# Designing a nanobody against DRG37_04455

Target, the bacterial nucleoid-associated protein DRG37_04455 (possibly one domain of it): MCAKAGLDRNVVLLFYQCMSFNMNELLTQLKNIQSRIKEIQARLGDKTVDAEAGGGMVRVTLTGRQELKEIKLDPICVDKRDIPMLEDLILAAVNQGIKKSRELASEELKDLAGGLPIPIDLF

Starting nanobody: QVQLVESGGGLVQAEGSLRLSCLVSGDISDVNSMGWYRQAPGKQREFVARIRSDGSTKYADSVRGRFTISKDNSKKTLYLQMGSLQPEDTAVYYCRLIRPNNYWGQGTQVTVSS

The predicted pose of the binder on its target:
Amino acid sequence: MCAKAGLDRNVVLLFYQCMSFNMNELLTQLKNIQSRIKEIQARLGDKTVDAEAGGGMVRVTLTGRQELKEIKLDPICVDKRDIPMLEDLILAAVNQGIKKSRELASEELKDLAGGLPIPIDLF
Amino acid sequence: QVQLVESGGGLVQAEGSLRLSCLVSGDISDVNSMGWYRQAPGKQREFVARIRSDGSTKYADSVRGRFTISKDNSKKTLYLQMGSLQPEDTAVYYCRLIRPNNYWGQGTQVTVSS
Repeated sequence: MCAKAGLDRNVVLLFYQCMSFNMNELLTQLKNIQSRIKEIQARLGDKTVDAEAGGGMVRVTLTGRQELKEIKLDPICVDKRDIPMLEDLILAAVNQGIKKSRELASEELKDLAGGLPIPIDLF
Repeated sequence: QVQLVESGGGLVQAEGSLRLSCLVSGDISDVNSMGWYRQAPGKQREFVARIRSDGSTKYADSVRGRFTISKDNSKKTLYLQMGSLQPEDTAVYYCRLIRPNNYWGQGTQVTVSS
């Protein structure tokens, strides 16, 4: 028979167990998210995107982590009398590749974030 | 499809000035670069000047200090201010845009008389 109104020892113990369970669950979820992020980052490093400029005169390949893997130049665009055009074609191809790499990374992170956008700058 | 239309060419005396314009059919705030080229009769087309989206510029040595490239994103227009013109500047001047493919205008004639 419960002899007094208010909190008894069993209610206090249950409260502590609920607090401890919630904190342990939160920490476990954070570790799982961290592990998932590391797995996604590794997969992004193994994925590639391609971009080009000048109708294919400059082609680049980047990883999903925005690392340049390959640059291919068509010899027709290599003209020492017009280096500024070559520079601009390379910049255009690389910048397009960076954009595609960010889009790839954003898609890979979607399921982890529950559909909320994750800033690419966190990577 | 992007269209480029040059204007402002004409006949001018040596030491004179001209301002060329290049009207673009689309937005230019996001293009990779824009520039001017010229082709004299019997010669290959040569670089004159270019401007990037960040405003940085580059000029051919033959025009440095005499020509100024600029753009106005709201008017969708690229400019070339040409000063201290010489007969050697006589050419058809072409506008170029990279996004990321190349697009060329039809050209405007500049003739500098001595």

The site centers on a helical stretch of the target, where acidic Glu87 and Asp88 lie among nonpolar Pro84, Met85, Leu89, Leu91 and Ala92. Target Arg81, Asp82 and a turn around Gly54 flank it. Residues are numbered sequentially along each chain, without an antibody numbering scheme.

Nothing here is measured in a lab: both the structures and the effects of mutations are computed. Each design mutates the parent, meaning the best nanobody so far, and replaces it only if predicted binding is stronger.

## Design 1

Q: What happens when CDR2 residue Arg50 changes to Ile?

A: Predicted binding is weaker. Arg50 forms a salt bridge with target Asp88, which nonpolar Ile cannot do. The variant has no reliable docked position, so the lost charge pair is an inferred cause.

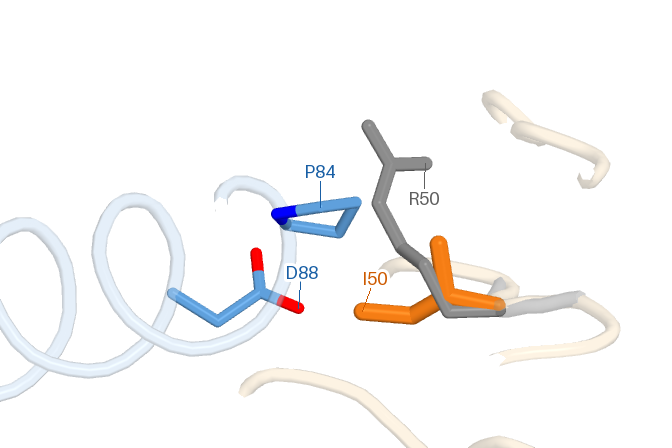
Arg50 to Ile, overlaid on the parent's pose near target Pro84 and Asp88, with the old side chain gray, the new orange and target residues blue. Only one of the repeated predictions is pictured each time, with dashes for its possible hydrogen bonds; the text follows the consensus of the predictions, so the two can differ.

## Design 2

Q: How do Pro100 to Ile and Asn101 to Thr, in CDR3, fare together?

A: The pair weakens predicted binding. In the parent, Pro100 rests against target Ala53 and shares a backbone hydrogen bond with target Gly54, while Asn101 bonds to the target's Gly55 backbone. The new contacts are uncertain. Two β-branched residues may reshape the loop, but their effects cannot be separated.

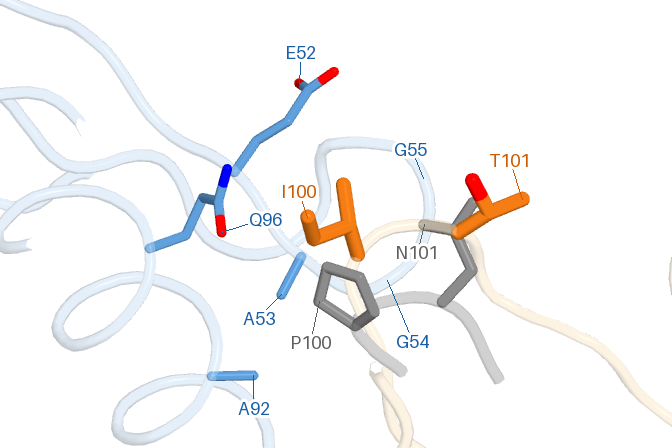
Pro100 to Ile and Asn101 to Thr, with target Ala53, Gly54 and Gly55.

## Design 3

Q: What does Arg96 to Ala, at the base of CDR3, do?

A: Binding is predicted to be weaker. Arg96 only grazes target Met85 and Asp88, and the variant cannot be placed with confidence. Such light contact explains little, though the charge may help near Asp88, or the long side chain may support the loop.

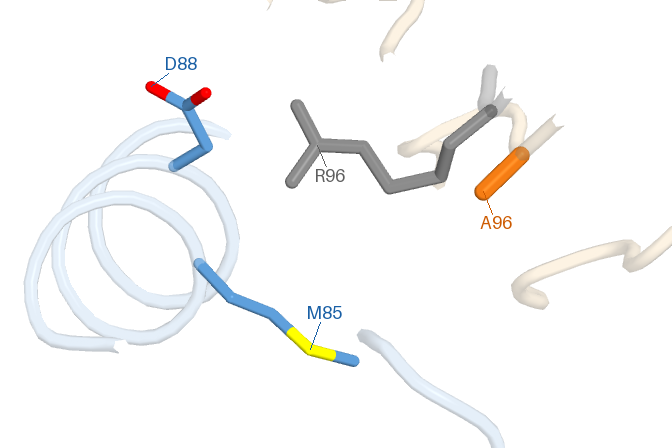
Arg96 to Ala, with target Met85 and Asp88.

## Design 4

Q: What follows from Asn32 to Asp in CDR1?

A: Predicted binding weakens. Asn32 lies against target Ala92, while the position of Asp is unresolved. The two are similar in shape, so the likely problem is a negative charge facing a nonpolar spot on an acidic helix.

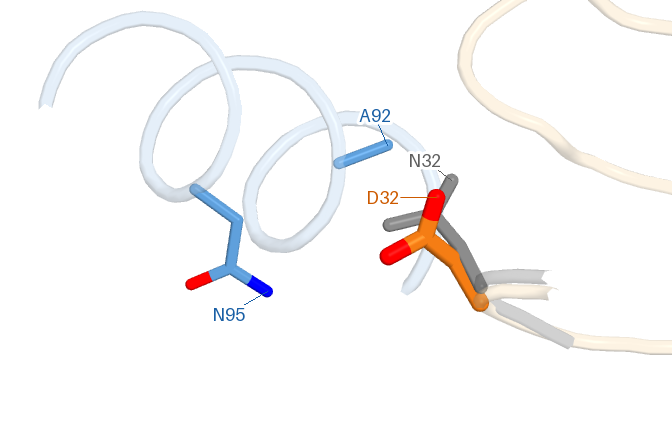
Asn32 to Asp, with target Ala92 and Asn95.

## Design 5

Q: What about Ser33 to Asn in CDR1, with Asn101 to Gln in CDR3?

A: The result is weaker predicted binding. In the parent, Ser33 hydrogen-bonds to target Asp88 and Asn101 to the target's Gly55 backbone. Both replacements are longer and could misalign these bonds, but no dependable arrangement emerges to tell which matters.

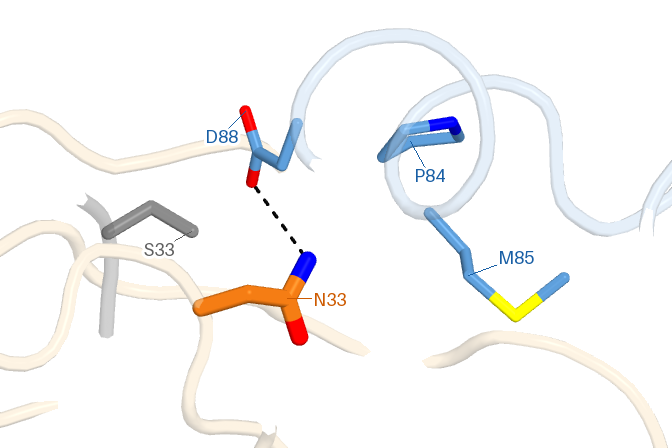
Ser33 to Asn, with target Pro84, Met85 and Asp88.

## Design 6

Q: How does the nanobody respond to Arg52 to Leu in CDR2 and Asn102 to Leu in CDR3?

A: Predicted binding is stronger, and this becomes the parent. Position 52 loses its salt bridge with target Asp88, leaving Leu just brushing Asp88 and Leu91. Leu102 settles against target Met85, which Asn hardly reached.

Binder Tyr37 also meets target Met85, Arg50 presses against target Asp88, and Lys58 pairs with target Glu87. Better nonpolar cover of the methionine plausibly outweighs the lost bridge, although neither mutation is tested alone.

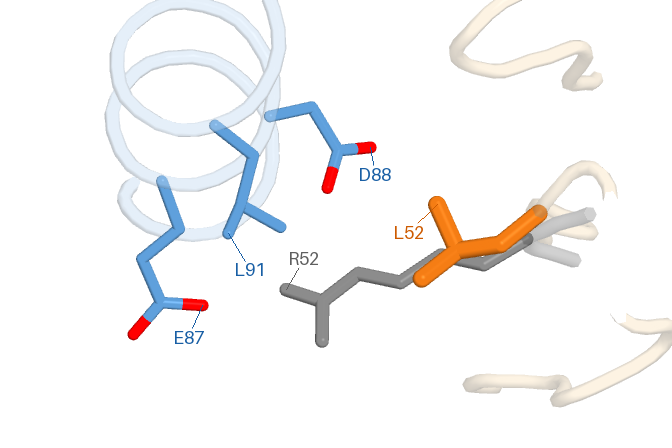
Arg52 to Leu, with target Glu87, Asp88 and Leu91.

## Design 7

Q: What does Ser33 to Asn do by itself on this parent?

A: Predicted binding is essentially unchanged, so Ser stays. Asn still lies against target Asp88 and hydrogen-bonds to its backbone, while contact with target Ala92 passes from binder Asn32 to Ile98. This hints that Gln101 was the trouble in design 5, though the parents differ.

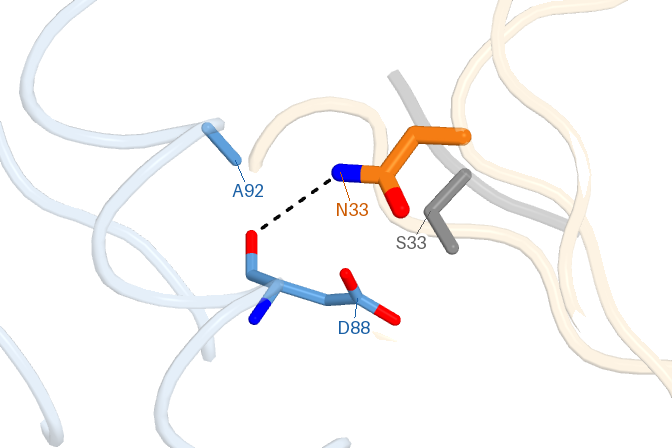
Ser33 to Asn, with target Asp88 and Ala92.

## Design 8

Q: What is the effect of Asn32 to Trp?

A: This mutation gives weaker predicted binding. Asn32 fits against target Ala92, whereas the Trp variant finds no convincing placement. The indole ring is probably too bulky this close to the helix.

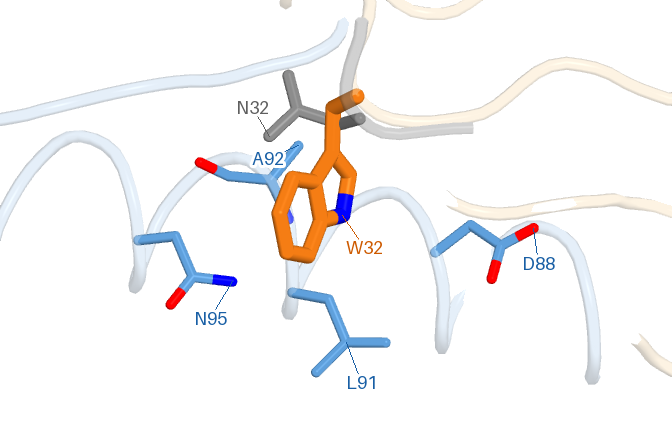
Asn32 to Trp, with target Asp88, Leu91, Ala92 and Asn95.

## Design 9

Q: What comes of Lys58 to Arg in CDR2, plus Arg96 to Gly and Leu102 to Ile in CDR3?

A: Predicted binding is much weaker. In the parent, Lys58 pairs with target Glu87, Arg96 now forms a salt bridge with target Asp88, and both Arg96 and Leu102 cover target Met85. The variant's contacts are unclear. Gly96 is the most drastic change and a natural suspect after design 3, but all three may contribute.

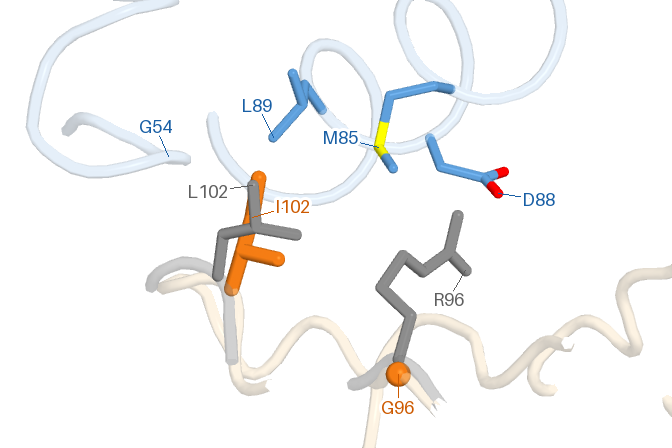
Leu102 to Ile and Arg96 to Gly, with target Met85, Asp88 and Leu89.

## Design 10

Q: How does Leu102 to Tyr compare?

A: Predicted binding stays about level, and Leu is kept. The ring retains contact with target Met85 and reaches target Gly54 and Met57, but binder Tyr37 and Trp104 lose their hold on Met85. The gains and losses seem to cancel.

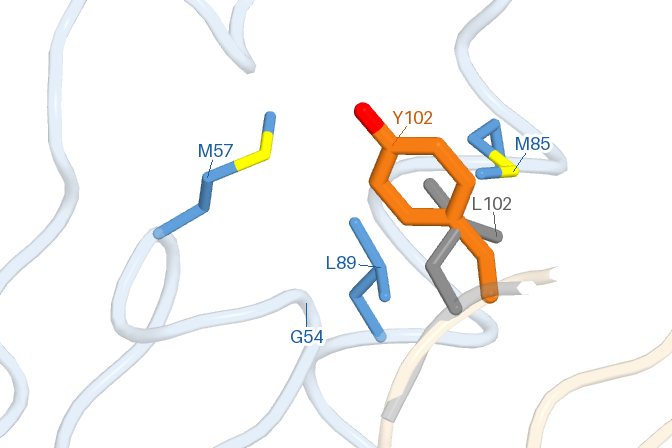
Leu102 to Tyr, with target Gly54, Met57 and Met85.

## Design 11

Q: What happens with Asn32 to Val in CDR1, plus Arg99 to Thr and Asn101 to Gly in CDR3?

A: Binding is predicted to be stronger, so all three carry forward. Val32 keeps the contact with target Ala92, and Thr99 skims that alanine where Arg had no stable partner. Gly101, like Asn in this parent, scarcely meets the target's Gly54 turn.

Binder Leu52 gains contact with target Leu91, while Arg50 eases off target Asp88 and Pro100 leaves target Ala53. Smaller side chains may let the loops settle better, but the contacts single out no mutation.

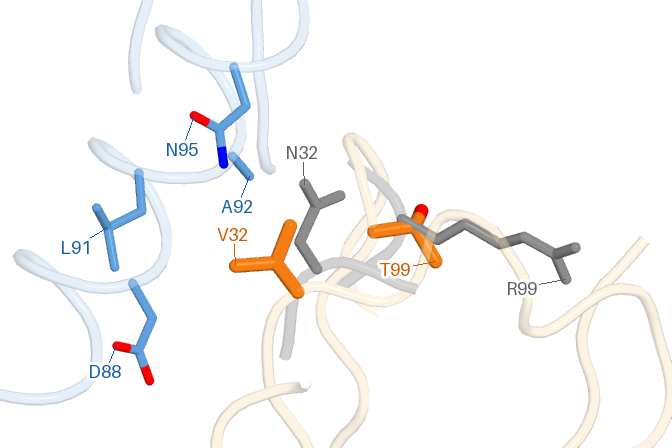
Asn32 to Val and Arg99 to Thr, with target Leu91 and Ala92.

## Design 12

Q: What do Ile98 to Val and Gly101 to Lys do in CDR3?

A: Together they make predicted binding far weaker. Ile98 lies across target Asp88 and Leu89, but the shorter Val reaches only Asp88. Lys101 stays peripheral, glancing off target Gly54 and Gly55. The lost nonpolar contact is a plausible cause, though replacing flexible Gly could also strain the loop.

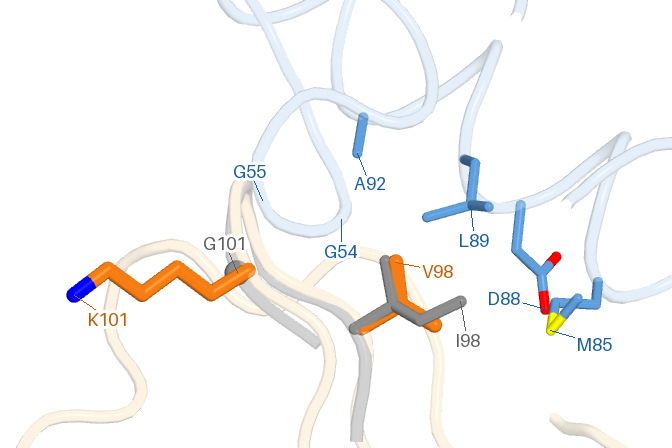
Ile98 to Val and Gly101 to Lys, with target Gly54, Gly55, Asp88 and Leu89.

## Design 13

Q: What results from Val32 to Thr?

A: Predicted binding grows stronger, giving a new parent. Thr has nearly the shape of Val and stays against target Ala92. Binder Asp30 gains a salt bridge with target Lys99, while Tyr37 slips off target Met85. The hydroxyl may suit this partly polar surface and help CDR1 sit where that bridge can form.

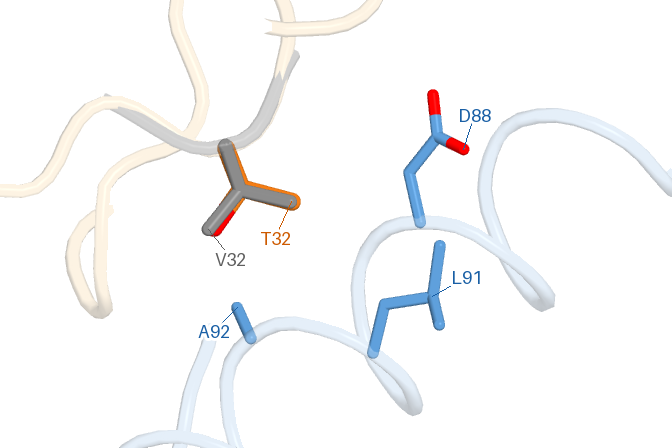
Val32 to Thr, with target Asp88, Leu91 and Ala92.

## Design 14

Q: How do Ser33 to Asp and Lys58 to Tyr fare?

A: Much weaker binding is predicted, with no trustworthy docking. Asp33 puts a negative charge where Ser hydrogen-bonds to target Asp88, and Tyr58 cannot keep the salt bridge with target Glu87. Either could make the nanobody a poorer match for this acidic patch.

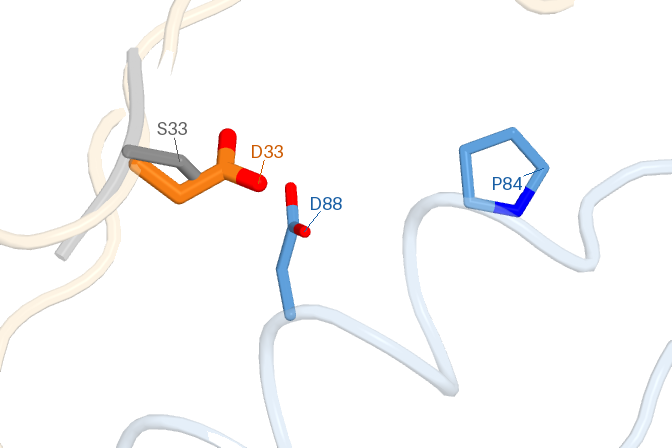
Ser33 to Asp, overlaid on the parent's pose near target Pro84 and Asp88.

## Design 15

Q: What about Ser33 to Pro, Thr99 to Val and Leu102 to Gln together?

A: Predicted binding becomes far weaker, and the new contacts are unknown. Pro cannot donate Ser33's hydrogen bond to target Asp88, and polar Gln replaces a Leu nestled against target Met57 and Met85. Thr99 only brushes target Ala92, so Val seems the mildest change, but none is isolated.

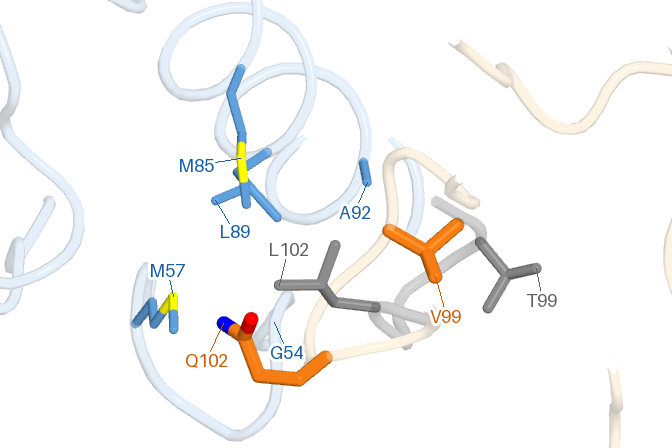
Leu102 to Gln and Thr99 to Val, overlaid on the parent's pose near target Met57, Met85 and Ala92.

## Design 16

Q: What does Arg96 to Pro do?

A: It leaves predicted binding much weaker, without a credible bound arrangement. Pro cannot form Arg96's salt bridge with target Asp88 and may distort the base of CDR3. With Ala and Gly also in losing designs, the loss of Arg itself probably matters.

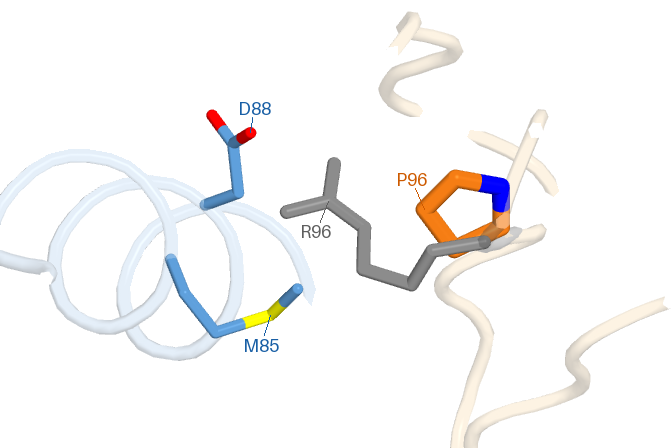
Arg96 to Pro, with target Met85 and Asp88.

## Design 17

Q: What happens when Leu52 changes back to Arg?

A: Predicted binding is stronger, and Arg52 joins the parent. It keeps Leu's contact with target Leu91 and adds salt bridges to target Glu87 and Asp88. Binder Lys58 gives up its bridge to Glu87, while Thr32 gains contact with Asp88.

Arg appears to serve twice, offering a nonpolar stem and a charged tip. This suggests Leu102 drove the gain in design 6, although other positions have changed since.

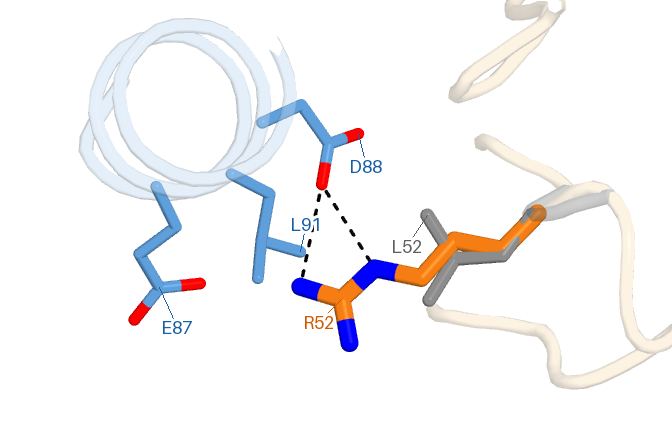
Leu52 to Arg, with target Glu87, Asp88 and Leu91.

## Design 18

Q: What is the effect of Ile98 to Phe?

A: Predicted binding turns out far weaker. Ile98 fits against target Asp88 and Leu89, but the Phe variant has no well-defined position. With Val also in a losing design, this space seems to need a close match in size and shape.

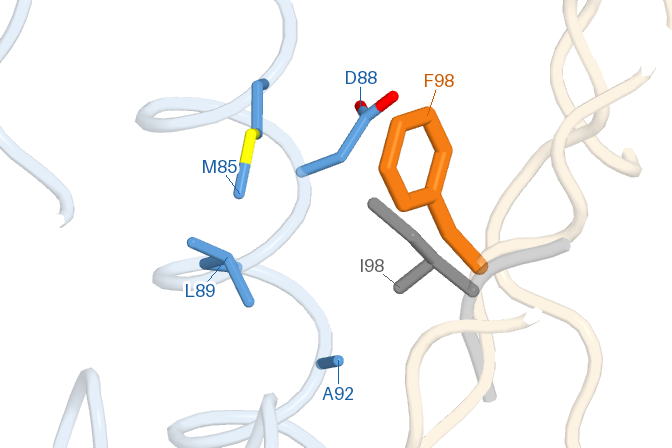
Ile98 to Phe, with target Met85, Asp88, Leu89 and Ala92.

## The final design

Design 17 is the best overall: QVQLVESGGGLVQAEGSLRLSCLVSGDISDVTSMGWYRQAPGKQREFVARIRSDGSTKYADSVRGRFTISKDNSKKTLYLQMGSLQPEDTAVYYCRLITPGLYWGQGTQVTVSS

It differs from the start by Asn32 to Thr, Arg99 to Thr, Asn101 to Gly and Asn102 to Leu. Its predicted binding is much stronger, though confidence in the modelled interface is only moderate.

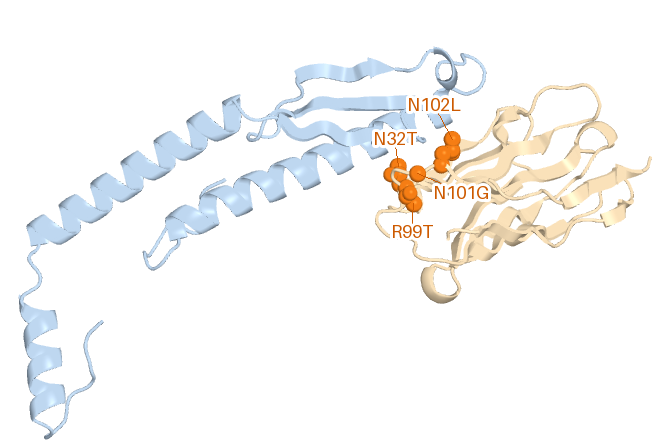
The final complex, with the target pale blue, the binder pale orange and side chains that differ from the start as orange spheres.

## What this target wants from a binder

The predictions favor positive charge around target Asp88, supplied by binder Arg50, Arg52 and Arg96, with Arg52 also reaching target Glu87. Binder position 33 adds a hydrogen bond from a small neutral residue, Ser or Asn.

Around that core, they favor Ile at binder position 98 against target Leu89, and Leu or Tyr at 102 over target Met57 and Met85. Position 32 suits a compact, uncharged side chain facing target Ala92, with Thr the best tried. Binder Tyr37, Gln44, Phe47 and Trp104 meet target Asp82, Arg81, Pro84 and Met85 respectively, and binder Asp30 pairs with target Lys99, but no mutation tests these.

The predictions argue against removing the three arginines, placing acid at binder position 32 (and probably 33), or putting bulky rings at 32 or 98. Shortening Ile98 and making position 102 polar also look unfavorable, though that evidence comes from combined mutations.